Ranking minibinder variants against an ASCH domain-containing protein

The target was an ASCH domain-containing protein from Hyphomicrobiales.

Target sequence, possibly a single domain: MATVDTFFIQPFRTHRKRLVPGQRVLAKTKHHALRDGERLGRTAEGLAVIHVSADDETGEVSALDVLARHGLIPEEFEEQIRAL

Starting minibinder: MRMRPPTERERQLRRELAFVRVDLLLASPYKAAFAEEWRAAVRAGDREEARLARDNYLLFRRTVRGFERRHDELIAALEREAAR

The predicted pose of the binder on its target:
Amino acid sequence: MATVDTFFIQPFRTHRKRLVPGQRVLAKTKHHALRDGERLGRTAEGLAVIHVSADDETGEVSALDVLARHGLIPEEFEEQIRAL
Amino acid sequence: MRMRPPTERERQLRRELAFVRVDLLLASPYKAAFAEEWRAAVRAGDREEARLARDNYLLFRRTVRGFERRHDELIAALEREAAR
């Protein structure tokens, strides 16, 4: 099984008393994701740096790993990570 | 069974499919959480909280439905590409 690896930053923001996902920021590499996540994390309400592995024939997500966490992370997100 | 390597269009569609699956993973718990908050607010007689939770539930229900449609479109596009 071959995989496609994607890296991005998932910010979170408060909307009507809940911390919800904001607009994700794609990164070309793991290094860029970690660097940009560190920089953005200094001023963000919350964000996670994420690595997604997916099956390159079906696009089925085989892994979702959190590489770094900055600030506030919603429990809804953490529950999804644990369930994987 | 196909024996050729994937085309560039197939690879692009697989990346998009992986992204929409992540979108569904992140959005779906919020739809469920807001539905429960709405029911609880109605039960408590808190009309303002019920309205806020209802609006958020409807927003995330629409959001999840949009991702589900995109997911189905991507599956169909991959099947068409694989049939060439």
């Amino acid at each position: 099984m071959a995989t496609v690896d994607t890296f991005f930053i998932q910010p979170f923001r408060t909307h009507r008393k809940r911390l919800v996902p904001g607009q994700r920021v794609l990164a070309k590499t793991k290094h860029h994701a970690l660097r940009d996540g560190e920089r953005l994390g200094r001023t963000a309400e919350g964000l996670a740096v994420i690595h997604v592995s997916a099956d390159d024939e079906t696009g089925e997500v085989s892994a979702l790993d959190v590489l770094a966490r900055h600030g506030l992370i919603p429990e809804e997100f953490e529950e999804q990570i644990r369930a994987l | 069974m196909r024996m050729r390597p994937p085309t560039e269009r197939e690879r692009q569609l697989r990346r998009e499919l992986a992204f929409v699956r992540v979108d569904l993973l992140l959005a779906s718990p919020y739809k469920a959480a807001f539905a429960e908050e709405w029911r609880a607010a109605v039960r408590a007689g808190d009309r303002e909280e019920a309205r806020l939770a209802r609006d958020n539930y409807l927003l995330f229900r629409r959001t999840v439905r949009g991702f589900e449609r995109r997911h189905d479109e991507l599956i169909a596009a991959l099947e068409r590409e694989a049939a060439r």

All structures and binding effects here came from computation rather than experiment.

1. Mutating L to Q at position 25 of the binder weakened the modelled interaction relative to the starting design. In the first helix, L25 had hydrogen-bonded to target Q80 through its backbone, and the variant could not be placed reliably. Glutamine has the same backbone, so the loss of a hydrophobic side chain was the likelier cause.

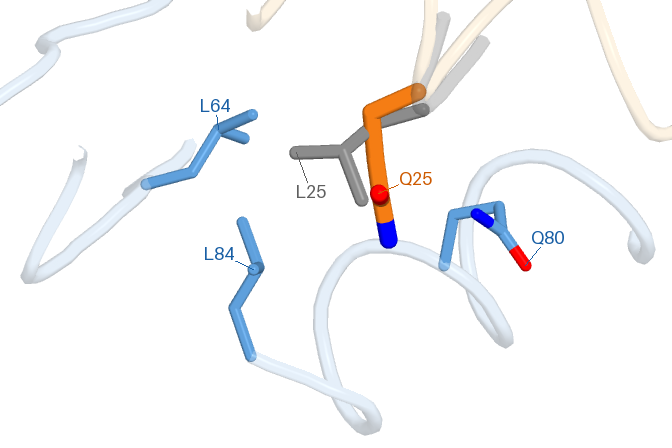
L to Q at position 25, with the old side chain gray, the new one orange and target L64, Q80 and L84 blue. Dashes in these pictures mark polar contacts in a single prediction; a bond that most other predictions lack is treated as absent in the text.

2. R to Y at position 15 with L to T at position 52 was predicted to be neutral. Binder R15 had only grazed target V4, and tyrosine was similarly peripheral beside target V4, T6 and L26. In the second helix, T52 gained a contact with target R16, to no evident benefit.

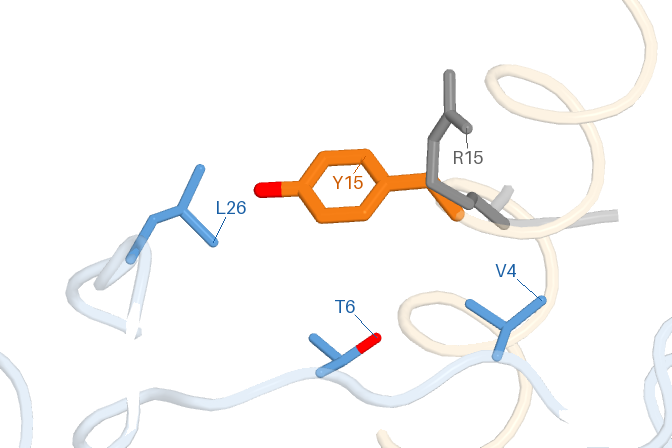
R to Y at position 15, near target V4, T6 and L26.

3. Combining E to Q at position 37 with N to Y at position 56 left the ranking about the same. Binder Y56 added hydrogen bonds to target H15, but the salt bridge from position 37 to target R18 became a hydrogen bond, and binder R14 lost hold of target D56. Gains and losses may have cancelled.

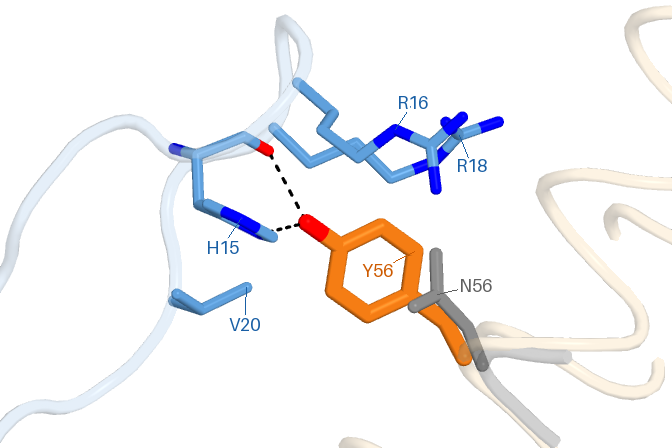
N to Y at position 56, with target H15, R16, R18 and V20.

4. D to E at position 55 came out level in the prediction. The longer side chain turned a glancing contact with target R16 into a salt bridge. Such pairs often add little at a protein surface, where water competes for both charges.

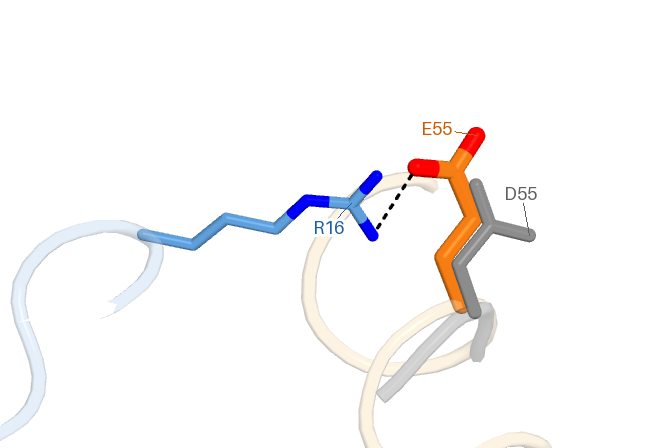
D to E at position 55, beside target R16.

5. The variant with L to N at position 17 and L to S at position 25 ranked far worse. The leucines had contacted target G59 and Q80, respectively, and no trustworthy complex emerged without them. This fitted a dislike of polar residues at position 25, although either mutation could have contributed.

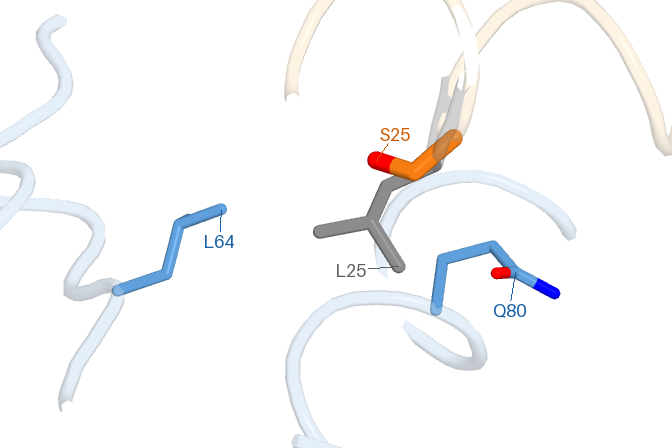
L to S at position 25, near target L64 and Q80.

6. L to Y at position 26 was predicted to be strongly deleterious. Binder L26 had rested against target Q10 and F77, whereas the variant's binding mode was too uncertain to read. A larger, hydroxyl-bearing ring plausibly did not fit the space that leucine occupied.

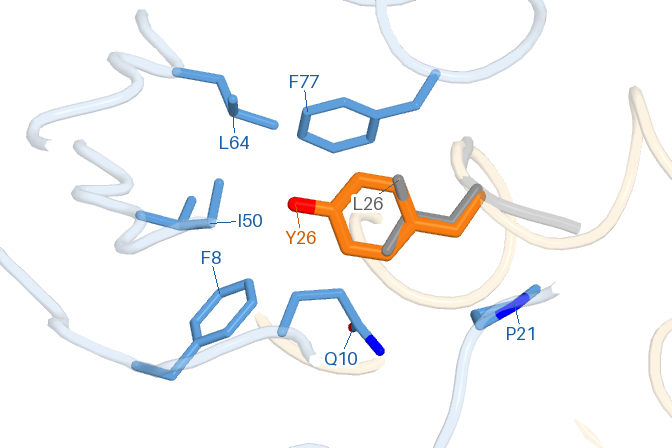
L to Y at position 26, with target residues including F8, Q10, P21 and F77.

7. With P to L at position 29, the design came out behind in the prediction. Binder P29 had lain against target E76 and Q80, and the variant had no dependable placement. Proline's compact ring or its effect on the helix's shape may have mattered.

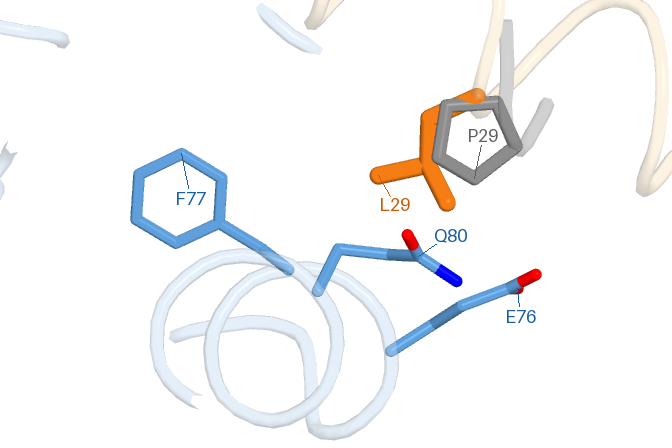
P to L at position 29, beside target E76, F77 and Q80.

8. E to D at position 49 made no appreciable difference to the prediction. Neither acid contacted the target consistently from this spot in the second helix, which probably explained the tolerance. The starting design remained the current lead.

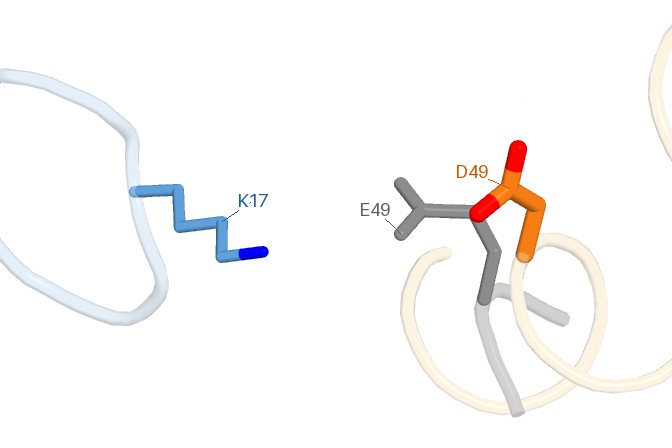
E to D at position 49, with target K17.

9. Y to F at position 30 made the modelled interaction much stronger, and the variant became the current lead. Tyrosine had hydrogen-bonded to the backbone of target L19. Phenylalanine gave that up, kept target V20, P21 and E76, and added P74. In this largely nonpolar patch, the hydrogen bond probably did not repay the cost of stripping water from the hydroxyl.

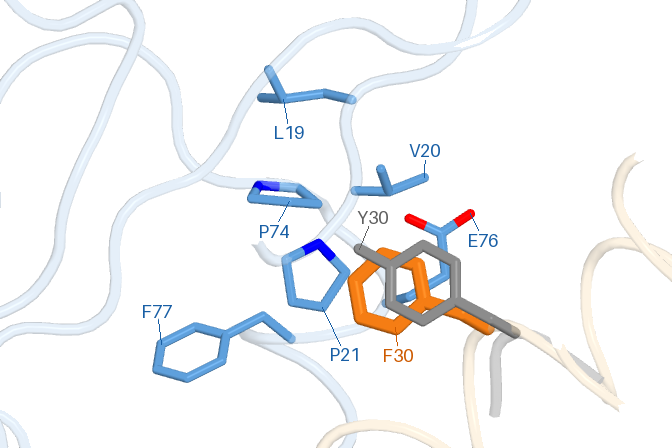
Y to F at position 30, among target L19, V20, P21, P74, E76 and F77.

10. R to Y at position 14 ranked better and was carried forward alongside F30. Arginine had touched target E57 and hydrogen-bonded to its backbone, while tyrosine lay along the target loop from D56 to G59. Binder R15 also gained a salt bridge to target D56. A flat ring seemed to suit this loop, leaving a neighbour to pair with its charge.

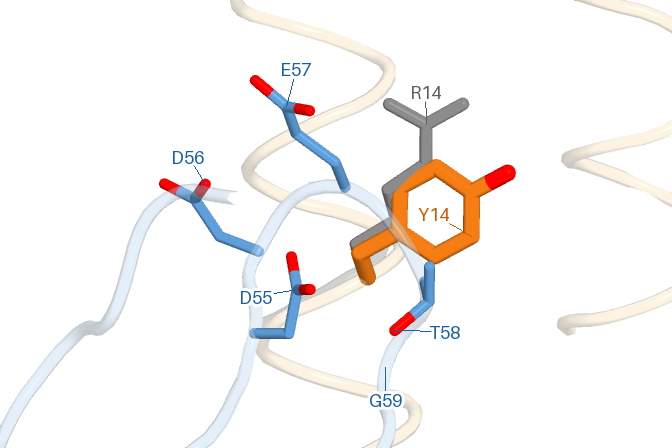
R to Y at position 14, beside target residues D55 through G59.

11. F to V at position 19 together with L to S at position 59 fell far behind the current lead in the prediction. Valine kept target T6, R24 and L26 but no longer reached F8, while serine lost target H15. The salt bridge from binder R15 to target D56 also disappeared. Both side chains shrank, so either could have been responsible.

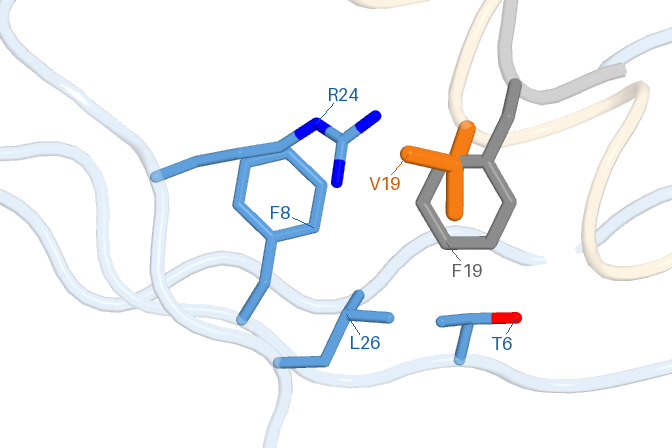
F to V at position 19, with target T6, F8, R24 and L26.

12. Shortening E to D at position 37 was predicted to be neutral. Both acids formed a salt bridge with target R18, whose long, flexible side chain could presumably accommodate either length. The current lead kept E37.

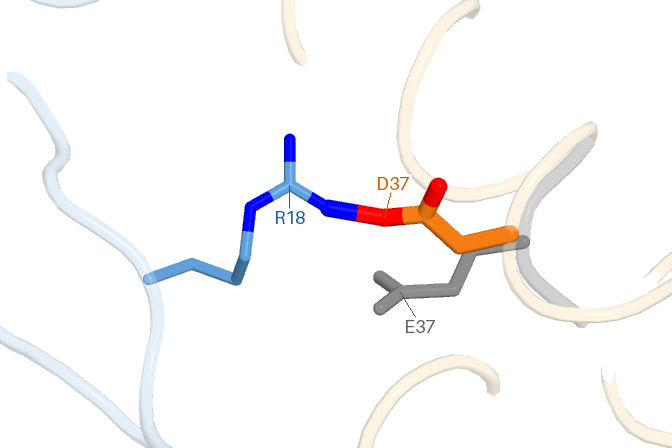
E to D at position 37, beside target R18.

13. D to E at position 55, now in the background of Y14 and F30, again ranked about the same and was not kept. Here aspartate already formed a salt bridge with target R16, and glutamate simply reproduced it.

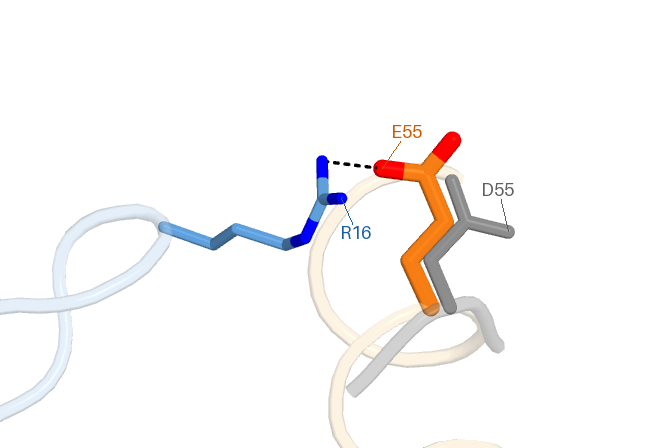
D to E at position 55, with target R16.

14. Pairing Y to F at position 14 with F to Y at position 34 made the modelled interaction much weaker. Both rings kept their partners, target D56 to G59 for position 14 and target R18 and V20 for position 34. Binder D55 and N56 lost some contact with target R16, but the contacts did not clearly explain so large a drop or single out either mutation.

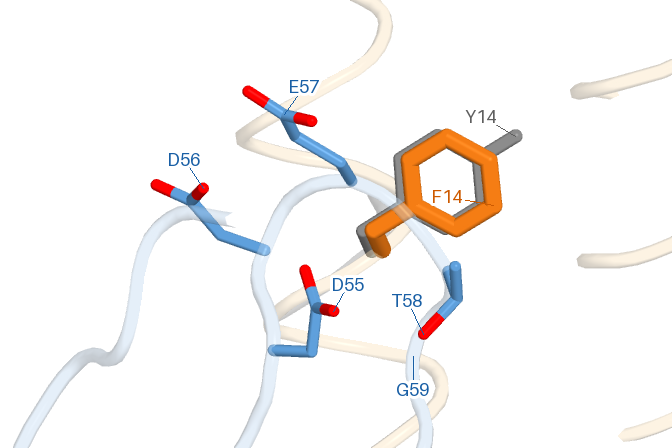
Y to F at position 14, alongside target residues D55 through G59.

15. F to M at position 19 plus L to I at position 26 came out ahead in the prediction, and both entered the current lead. Methionine kept target T6, F8 and R24 while letting go of target L26. Isoleucine kept target F77 and added F8 and P21, and binder F30 also reached F77. The pair may have fitted this hydrophobic surface more closely, though neither mutation was tested alone.

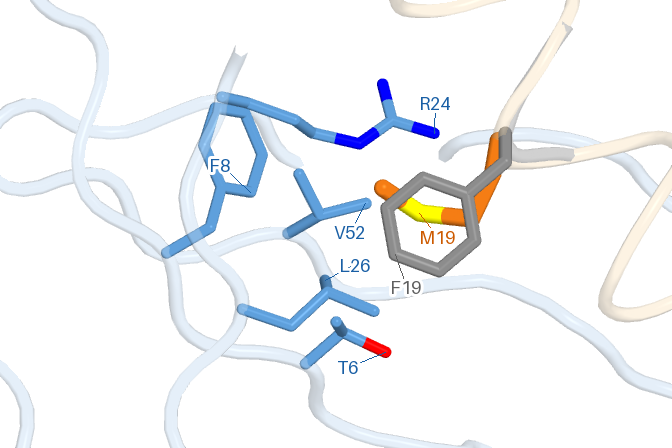
F to M at position 19, near target T6, F8, R24, L26 and V52.

16. L to W at position 25 with F to I at position 30 ranked level with the current lead and was not adopted. Tryptophan kept the backbone hydrogen bond to target Q80 and spread over target L64, F77, I81 and L84. Isoleucine gained target R18 but lost P21 and F77, while binder V22 and I26 lost target F8. A gain at one site may have masked losses at the others.

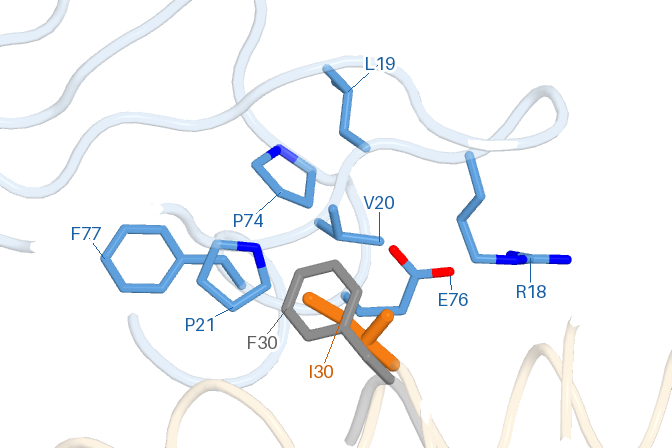
F to I at position 30, with target residues including R18, V20, P21, P74 and F77.

17. The prediction was essentially unchanged by E to Q at position 49. Neither residue made a lasting contact with the target, so the charge appeared to matter as little as the length had. E49 stayed.

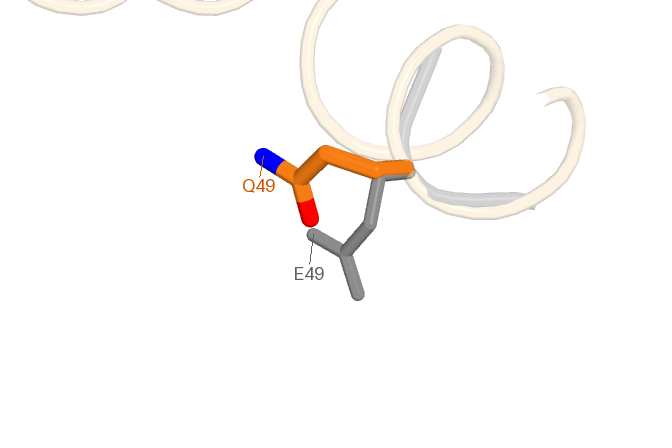
E to Q at position 49, with no target residue near enough to show.

18. A to H at position 18 was predicted to be deleterious. Alanine had sat against target G59, and histidine kept that contact, added target A54 and hydrogen-bonded to target T6. However, binder R11 and R15 lost their contacts with target D56, including the salt bridge from R15. The larger side chain may have nudged the helix away from that loop.

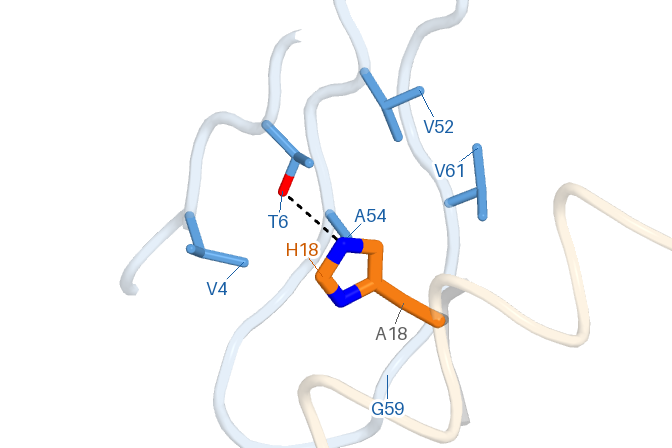
A to H at position 18, among target V4, T6, V52, A54, G59 and V61.

The best design overall was variant 15, which ranked far better than the start and had a confidently predicted interface. It carried R to Y at position 14, F to M at position 19, L to I at position 26 and Y to F at position 30.

Final sequence: MRMRPPTERERQLYRELAMVRVDLLIASPFKAAFAEEWRAAVRAGDREEARLARDNYLLFRRTVRGFERRHDELIAALEREAAR

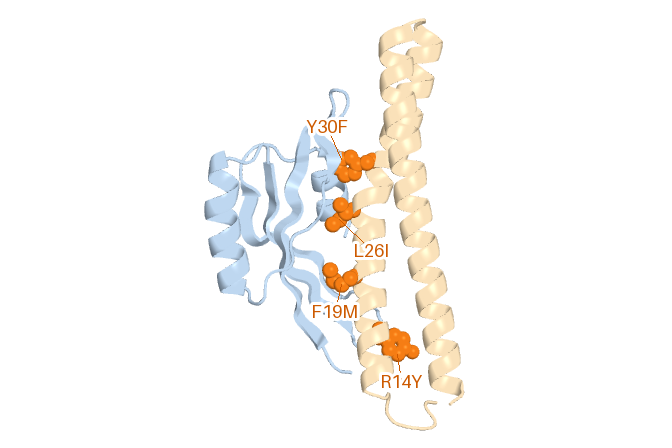
The final complex, with the target pale blue, the binder pale orange and the side chains that differ from the start as orange spheres.

The predictions favored a hydrophobic face on the binder's first helix. Phenylalanine at position 30, against target V20, P21, P74 and F77, gave the clearest single gain. Binder M19 and I26, favored as a pair, joined V22 around target F8. Tyrosine was preferred over arginine at position 14, along the target loop from D56 to G59. Position 18 appeared to need a small residue and position 25 a hydrophobic one, while proline was preferred over leucine at position 29.

Around that face, the best model paired binder R15, D23, E37 and D55 with target D56, R24, R18 and R16, respectively. Either acid served at positions 37 and 55, and position 49 tolerated both replacements. The predictions argued against glutamine at position 25, tyrosine at 26 or 30, and histidine at 18. They also disfavored shrinking positions 19 and 59 together, making 17 and 25 polar together, and combining F14 with Y34. Overall, they rewarded well-fitted nonpolar and aromatic contact more consistently than added hydrogen bonds or salt bridges.